# A nanobody against the molybdopterin synthase sulfur carrier subunit

The surface this nanobody covers is a largely hydrophobic patch of strands and adjoining loops on the molybdopterin synthase sulfur carrier subunit from Bacteroidota. All complexes described here are computer models, and the outcomes are predictions drawn from them, not measurements.

Target sequence: MIIKVLLFGVLAEKAGKEELKIENISSLDELNKHINDKYPSFKNIQFRFSVNRILISGNKKLKEGDEVAMLPPFAGG

Starting nanobody: EVQLVESGGGLVQAGGSLRLFCAASGFTVSSYWMAWLRQAPGKRREWVALILKSGMLFYADSVKDRFTISRDNAKNTVSLQMNSLKPEDTAIYFCARITNDGIDLWGQGTQVTVSS

The two are predicted to dock like this:
């Protein structure tokens, strides 16, 4: 299962690209762990997830072809 | 002087529509991420819609397919078209400018009241 992850703002700058393709991830919690392990330059950067252009505040199951975005900081958490 | 001024709020019956406007002064709206947020009485302020510098759009699940954020670069405004309004959409609606440090500018808000 392949998930497309869009990177914005400082996240795109630090990664040097605007998109990731990540395999074998079935939830936002799993994706967040993968991102923390593979992209240490994202450490201490707050961000929100969206799934298919919908802002998400908790965990969510992912399916093949889902588009996740990592949106760096909105004030007030 | 940098400011945001919201307008277009009012009283509307359920199922109706309103269009909110956010006029920016002292900066260009297309150079920032811009958002609409709302706060109902006794509730936390919540995200409604976001437009990125690129024009990419994001929405809260509760308003998806009913609300549309847009930007008019010539008039230096951001708008929120609200269709199929529900009583739970009753809130003060705020326009916000977003930087890497979060929201650094708010408008005064405009009241939207949806009667059942």
């Amino acid at each position: 299962m392949i998930i497309k992850v869009l990177l914005f703002g400082v996240l795109a700058e630090k990664a040097g690209k605007e998109e990731l393709k990540i395999e074998n991830i079935s939830s936002l919690d799993e994706l967040n762990k993968h991102i923390n392990d593979k992209y240490p330059s994202f450490k201490n950067i707050q961000f929100r997830f969206s799934v298919n252009r919908i802002l998400i505040s908790g965990n969510k199951k992912l399916k093949e072809g889902d588009e996740v975005a990592m949106l760096p900081p909105f004030a007030g958490g | 002087e940098v400011q945001l001024v919201e307008s277009g709020g009012g009283l509307v019956q359920a199922g109706g529509s309103l269009r909110l406007f956010c006029a920016a002064s002292g900066f260009t709206v297309s150079s920032y991420w811009m958002a609409w947020l709302r706060q109902a009485p006794g509730k936390r302020r919540e995200w409604v819609a976001l437009i990125l510098k690129s024009g990419m759009l994001f929405y809260a699940d509760s308003v998806k397919d009913r609300f549309t954020i847009s930007r008019d670069n010539a008039k230096n405004t951001v708008s929120l078209q609200m269709n199929s309004l529900k009583p739970e959409d009753t809130a003060i609606y705020f326009c916000a400018r977003i930087t890497n440090d979060g929201i650094d500018l708010w408008g005064q808000g405009t009241q939207v009241t949806v009667s059942s």

Residues are numbered sequentially along each chain, without an antibody numbering scheme. At the start, binder W33, W47, L50, L52, M56 and F58 cover a patch that includes target F8, L55, L71 and F74. Binder Y59 forms backbone hydrogen bonds with target R53 and L55. Each variant is compared with the reference, the best design up to that point.

## The CDR2 contacts and the base of CDR3

M56→T decreases predicted affinity. In the reference, this CDR2 methionine lies against target F8 and R53, whereas the variant cannot be placed with confidence. A short, branched threonine probably lacks the reach to cover those side chains.

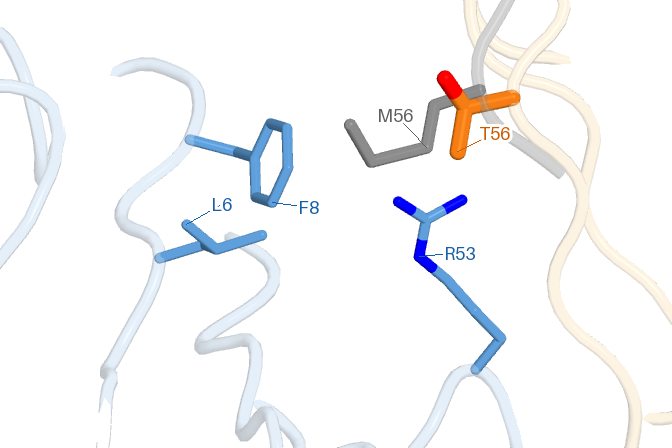
M56→T beside target L6, F8 and R53, with the old side chain in gray, the new one in orange and target residues in blue. Each close-up shows one of several predicted models, with close polar atoms joined by dashes; the discussion ignores those that don't recur across predictions.

F58→Y is expected to reduce affinity. The CDR2 phenylalanine sits among target S50, R53, L55, A69 and L71, and with tyrosine the binding mode becomes uncertain. The only addition is a hydroxyl, which suggests a snug site with little tolerance for a polar tip.

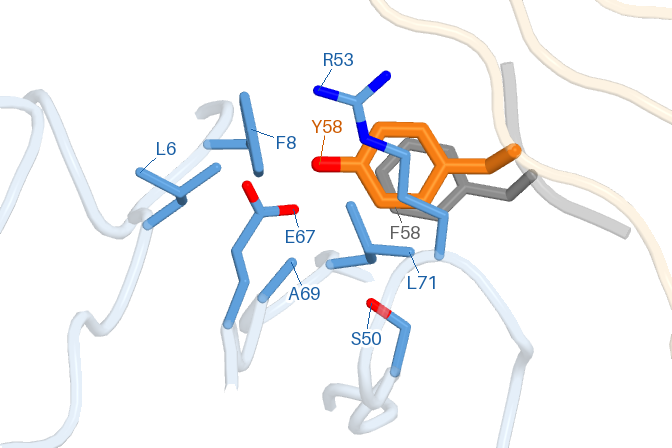
F58→Y among target F8, S50, R53, L55, A69 and L71.

With I98→V, predicted affinity is essentially unchanged. Neither side chain at this CDR3 position keeps a steady contact with the target here, so losing a methyl group seems to matter little. The starting design remains the reference.

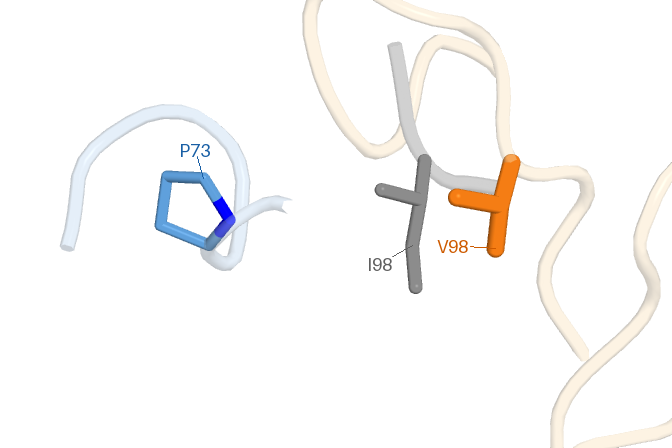
I98→V near target P73.

## The hydrophobic face and the CDR3 rim

Predicted affinity decreases with L50→E. The leucine, in CDR2, rests against target L71 and F74, and the glutamate variant yields no reliable complex. Burying a carboxylate against these nonpolar groups would strip away its water with little in return, a likely reason for the loss.

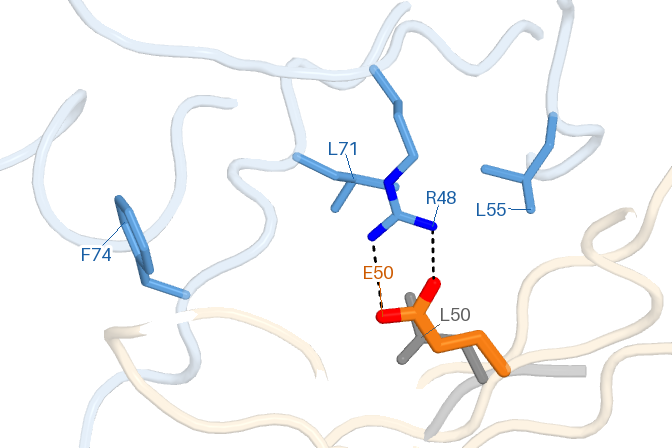
L50→E with target R48, L55, L71 and F74.

W33→V is also expected to reduce affinity. This CDR1 tryptophan spans target F8, L71, P72 and F74, while the valine variant has no dependable placement. Valine is hydrophobic too, so what is missing is probably the broad ring surface that meets these residues at once.

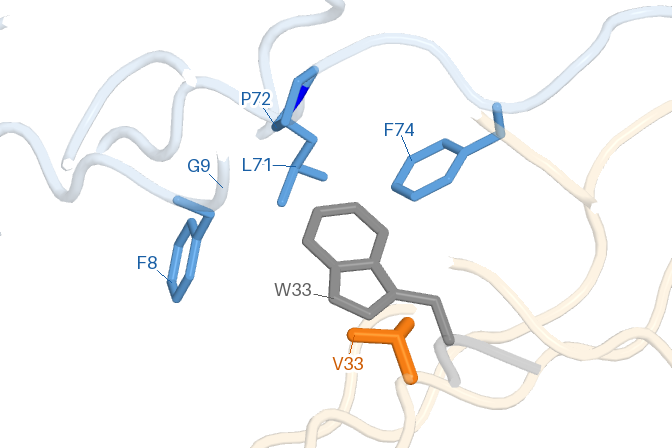
W33→V facing target F8, L71, P72 and F74.

For F58→A, predicted affinity decreases. The modeled complex again becomes uncertain. A methyl group would leave empty most of the space that the ring fills between target S50, R53, L55, A69 and L71.

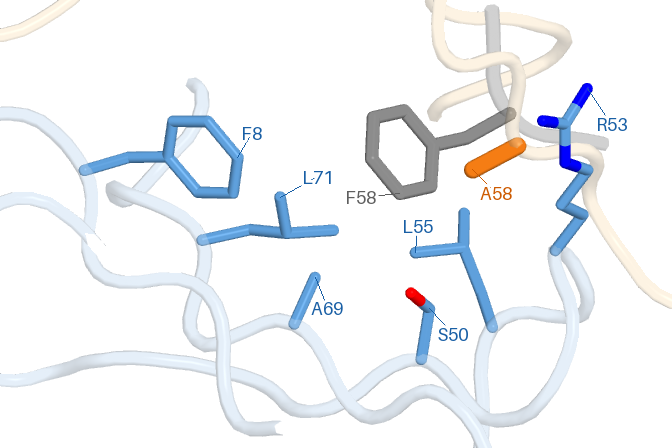
F58→A among target F8, S50, R53, L55, A69 and L71.

N100→D leaves predicted affinity about where it was. The CDR3 asparagine has no lasting target contact, and the aspartate brings a negative charge close to target E13. Any repulsion appears mild, perhaps because water screens it, and the change is not kept.

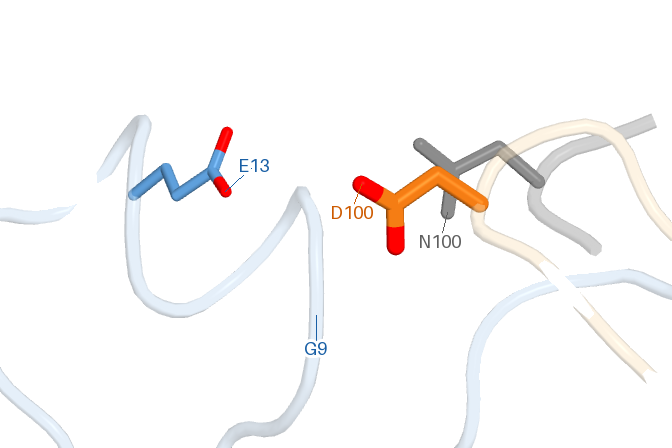
N100→D near target G9 and E13.

L50→I is expected to have little effect on affinity. Isoleucine keeps the contact with target F74 and trades L71 for L55, while framework residue W47 of the binder loses touch with target R48. Set beside the glutamate result, this suggests that position 50 needs nonpolar character more than an exact shape. The reference keeps its leucine.

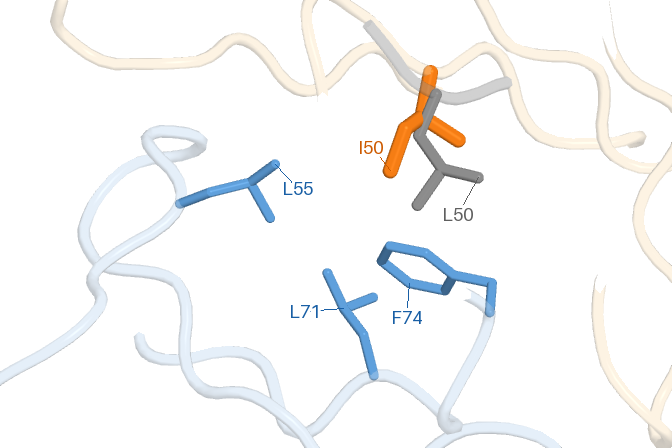
L50→I with target L55, L71 and F74.

## The CDR3 loop and the CDR2 strand

With G102→Y, predicted affinity increases greatly. The CDR3 glycine only grazes target P73 and A75, and the tyrosine makes no steady contact at all. The new interactions appear next door, where binder D101 now lies against target P72 and hydrogen bonds to the backbone of V10. Binder W47 meanwhile loses its contact with target R48. Replacing a flexible glycine plausibly favors a loop conformation that presents D101 to the target. This variant becomes the reference.

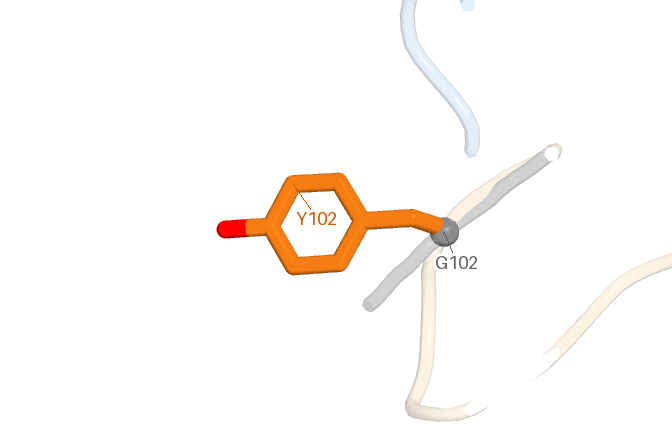
G102→Y, with the old binder laid onto the new pose and no target residue close enough to be drawn.

L52→P is expected to reduce affinity sharply. The leucine touches target F8, whereas proline has no consistent contact. Binder M56 gains a contact with target L6, evidently without making up the loss. Besides uncovering part of F8, proline may distort CDR2, since it restricts the backbone and has no amide hydrogen to donate.

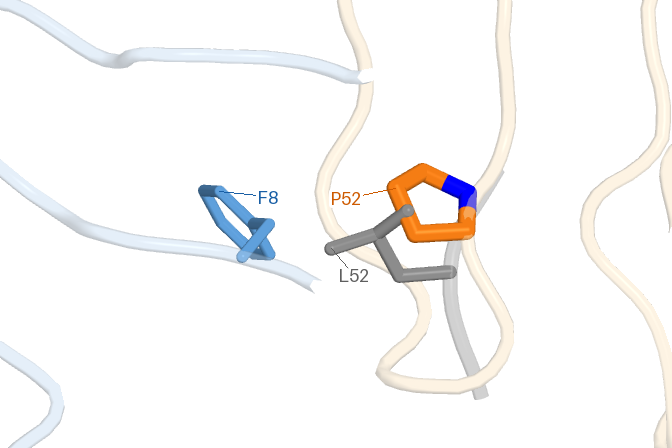
L52→P beside target F8.

Predicted affinity increases with L57→I. Both side chains merely brush target R53, but the neighboring binder M56 now reaches target L6. A β-branched residue may steady this stretch of CDR2 in an extended conformation. The L6 contact is at best a partial explanation, as it also appears with L52→P. The change is carried forward, giving a reference with I57 and Y102.

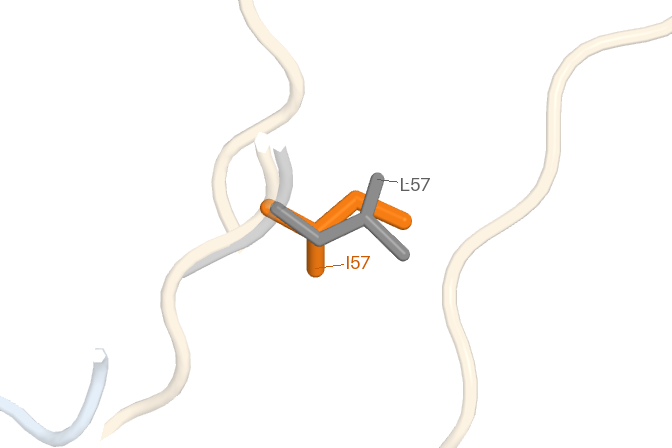
L57→I, with no target residue close enough to be drawn.

## The site around target A69 and the loop at V10

F58→V brings a large decrease in predicted affinity. In the current reference the ring contacts target F8, S50, R53, A69 and L71, and with valine the model finds no trustworthy arrangement. As with alanine, a smaller nonpolar group seems unable to fill the site.

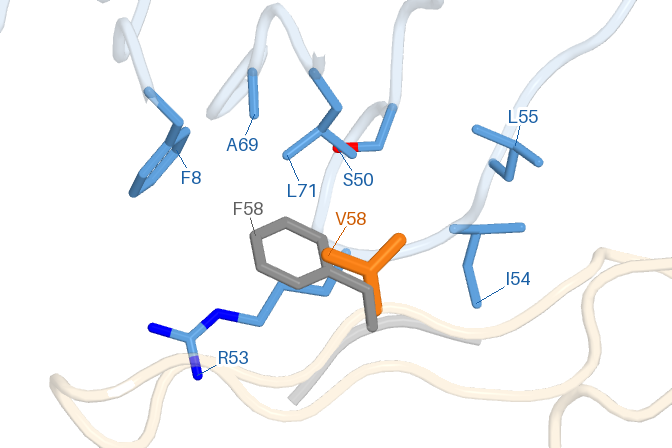
F58→V among target F8, S50, R53, L55, A69 and L71.

D101→V is expected to reduce affinity substantially. The aspartate lies against target G9 and P72 and hydrogen bonds to the V10 backbone, while valine retains only the P72 contact. Exposed backbone in a loop calls for a polar partner, and a hydrocarbon side chain cannot serve as one.

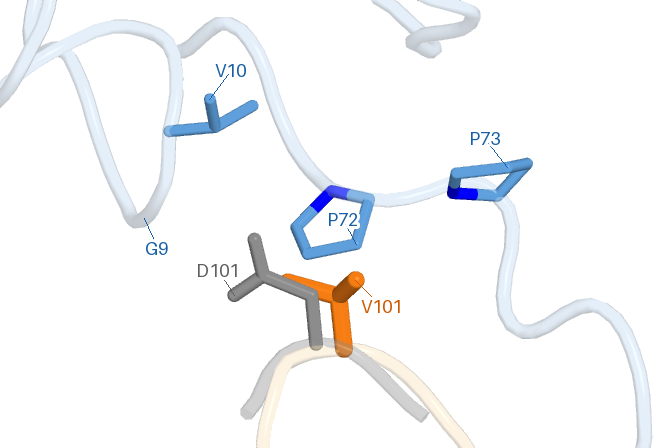
D101→V with target G9, V10, P72 and P73.

When F58→Y is made on this newer reference, predicted affinity decreases steeply. This time the model places the tyrosine, which keeps target S50, R53, A69 and L71 but loses F8. Binder M56 also loses target L6. Accommodating the hydroxyl may shift the ring and loosen the packing around it.

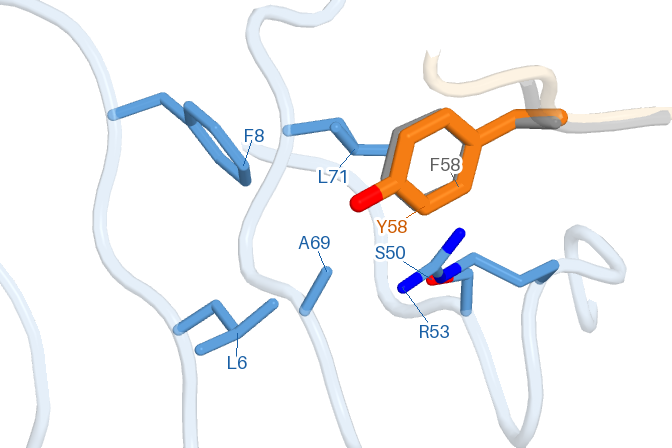
F58→Y among target L6, F8, S50, R53, A69 and L71.

Y102→R is expected to enhance affinity. Neither residue holds a steady contact with the target, so the contacts do not explain the gain. The result does fit the idea that the earlier benefit comes from replacing glycine and does not require an aromatic ring. The reference now carries I57 and R102.

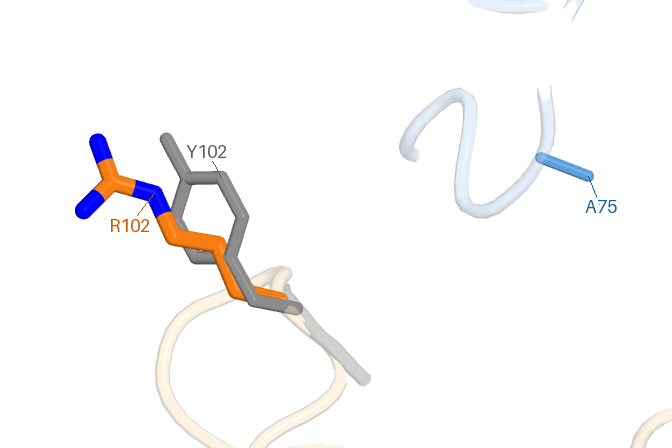
Y102→R near target A75.

With D101→N, predicted affinity decreases markedly. Like valine, asparagine keeps target P72 but loses G9 and the hydrogen bond to V10. Because it is almost the same size as aspartate, the result points to the carboxylate itself, which is a stronger acceptor for a backbone NH than an amide is.

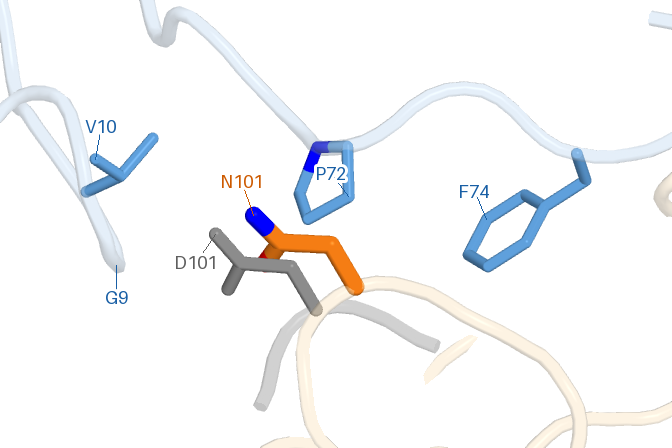
D101→N with target G9, V10, P72 and F74.

## What the target wants from a binder

The best design overall carries L57→I/G102→R. Its predicted affinity is far higher than that of the starting nanobody, and its interface is modeled with confidence.

Final nanobody: EVQLVESGGGLVQAGGSLRLFCAASGFTVSSYWMAWLRQAPGKRREWVALILKSGMIFYADSVKDRFTISRDNAKNTVSLQMNSLKPEDTAIYFCARITNDRIDLWGQGTQVTVSS

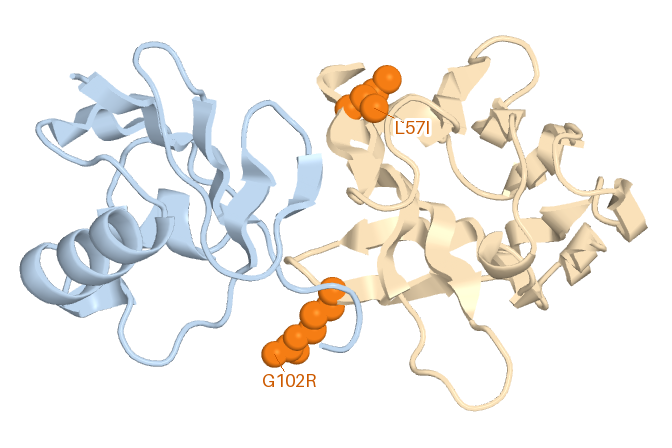
The final complex, with the target in pale blue, the binder in pale orange and the side chains that differ from the start as orange spheres.

The predictions favor broad nonpolar coverage of the target's hydrophobic patch. Binder position 33 suits a large ring over target F8, P72 and F74, and position 58 suits phenylalanine among target F8, S50, R53, A69 and L71. Around them, the models favor leucine or isoleucine at 50 against target F74, leucine at 52 against F8, and a long, flexible methionine at 56 across L6, F8 and R53. The backbone pairing of binder Y59 with target R53 and L55 persists from start to finish, though no variant changes that residue.

At the rim, the models favor aspartate at binder position 101, hydrogen bonded to the backbone of target V10. They also prefer isoleucine at 57 and arginine at 102, two residues that hardly meet the target and may act through their neighbors.

The predictions argue against smaller side chains at 33, 56 or 58, a hydroxyl on the ring at 58, a negative charge at 50 and proline at 52. They likewise disfavor glycine at 102 and the loss of the carboxylate at 101, even to its closest neutral analog.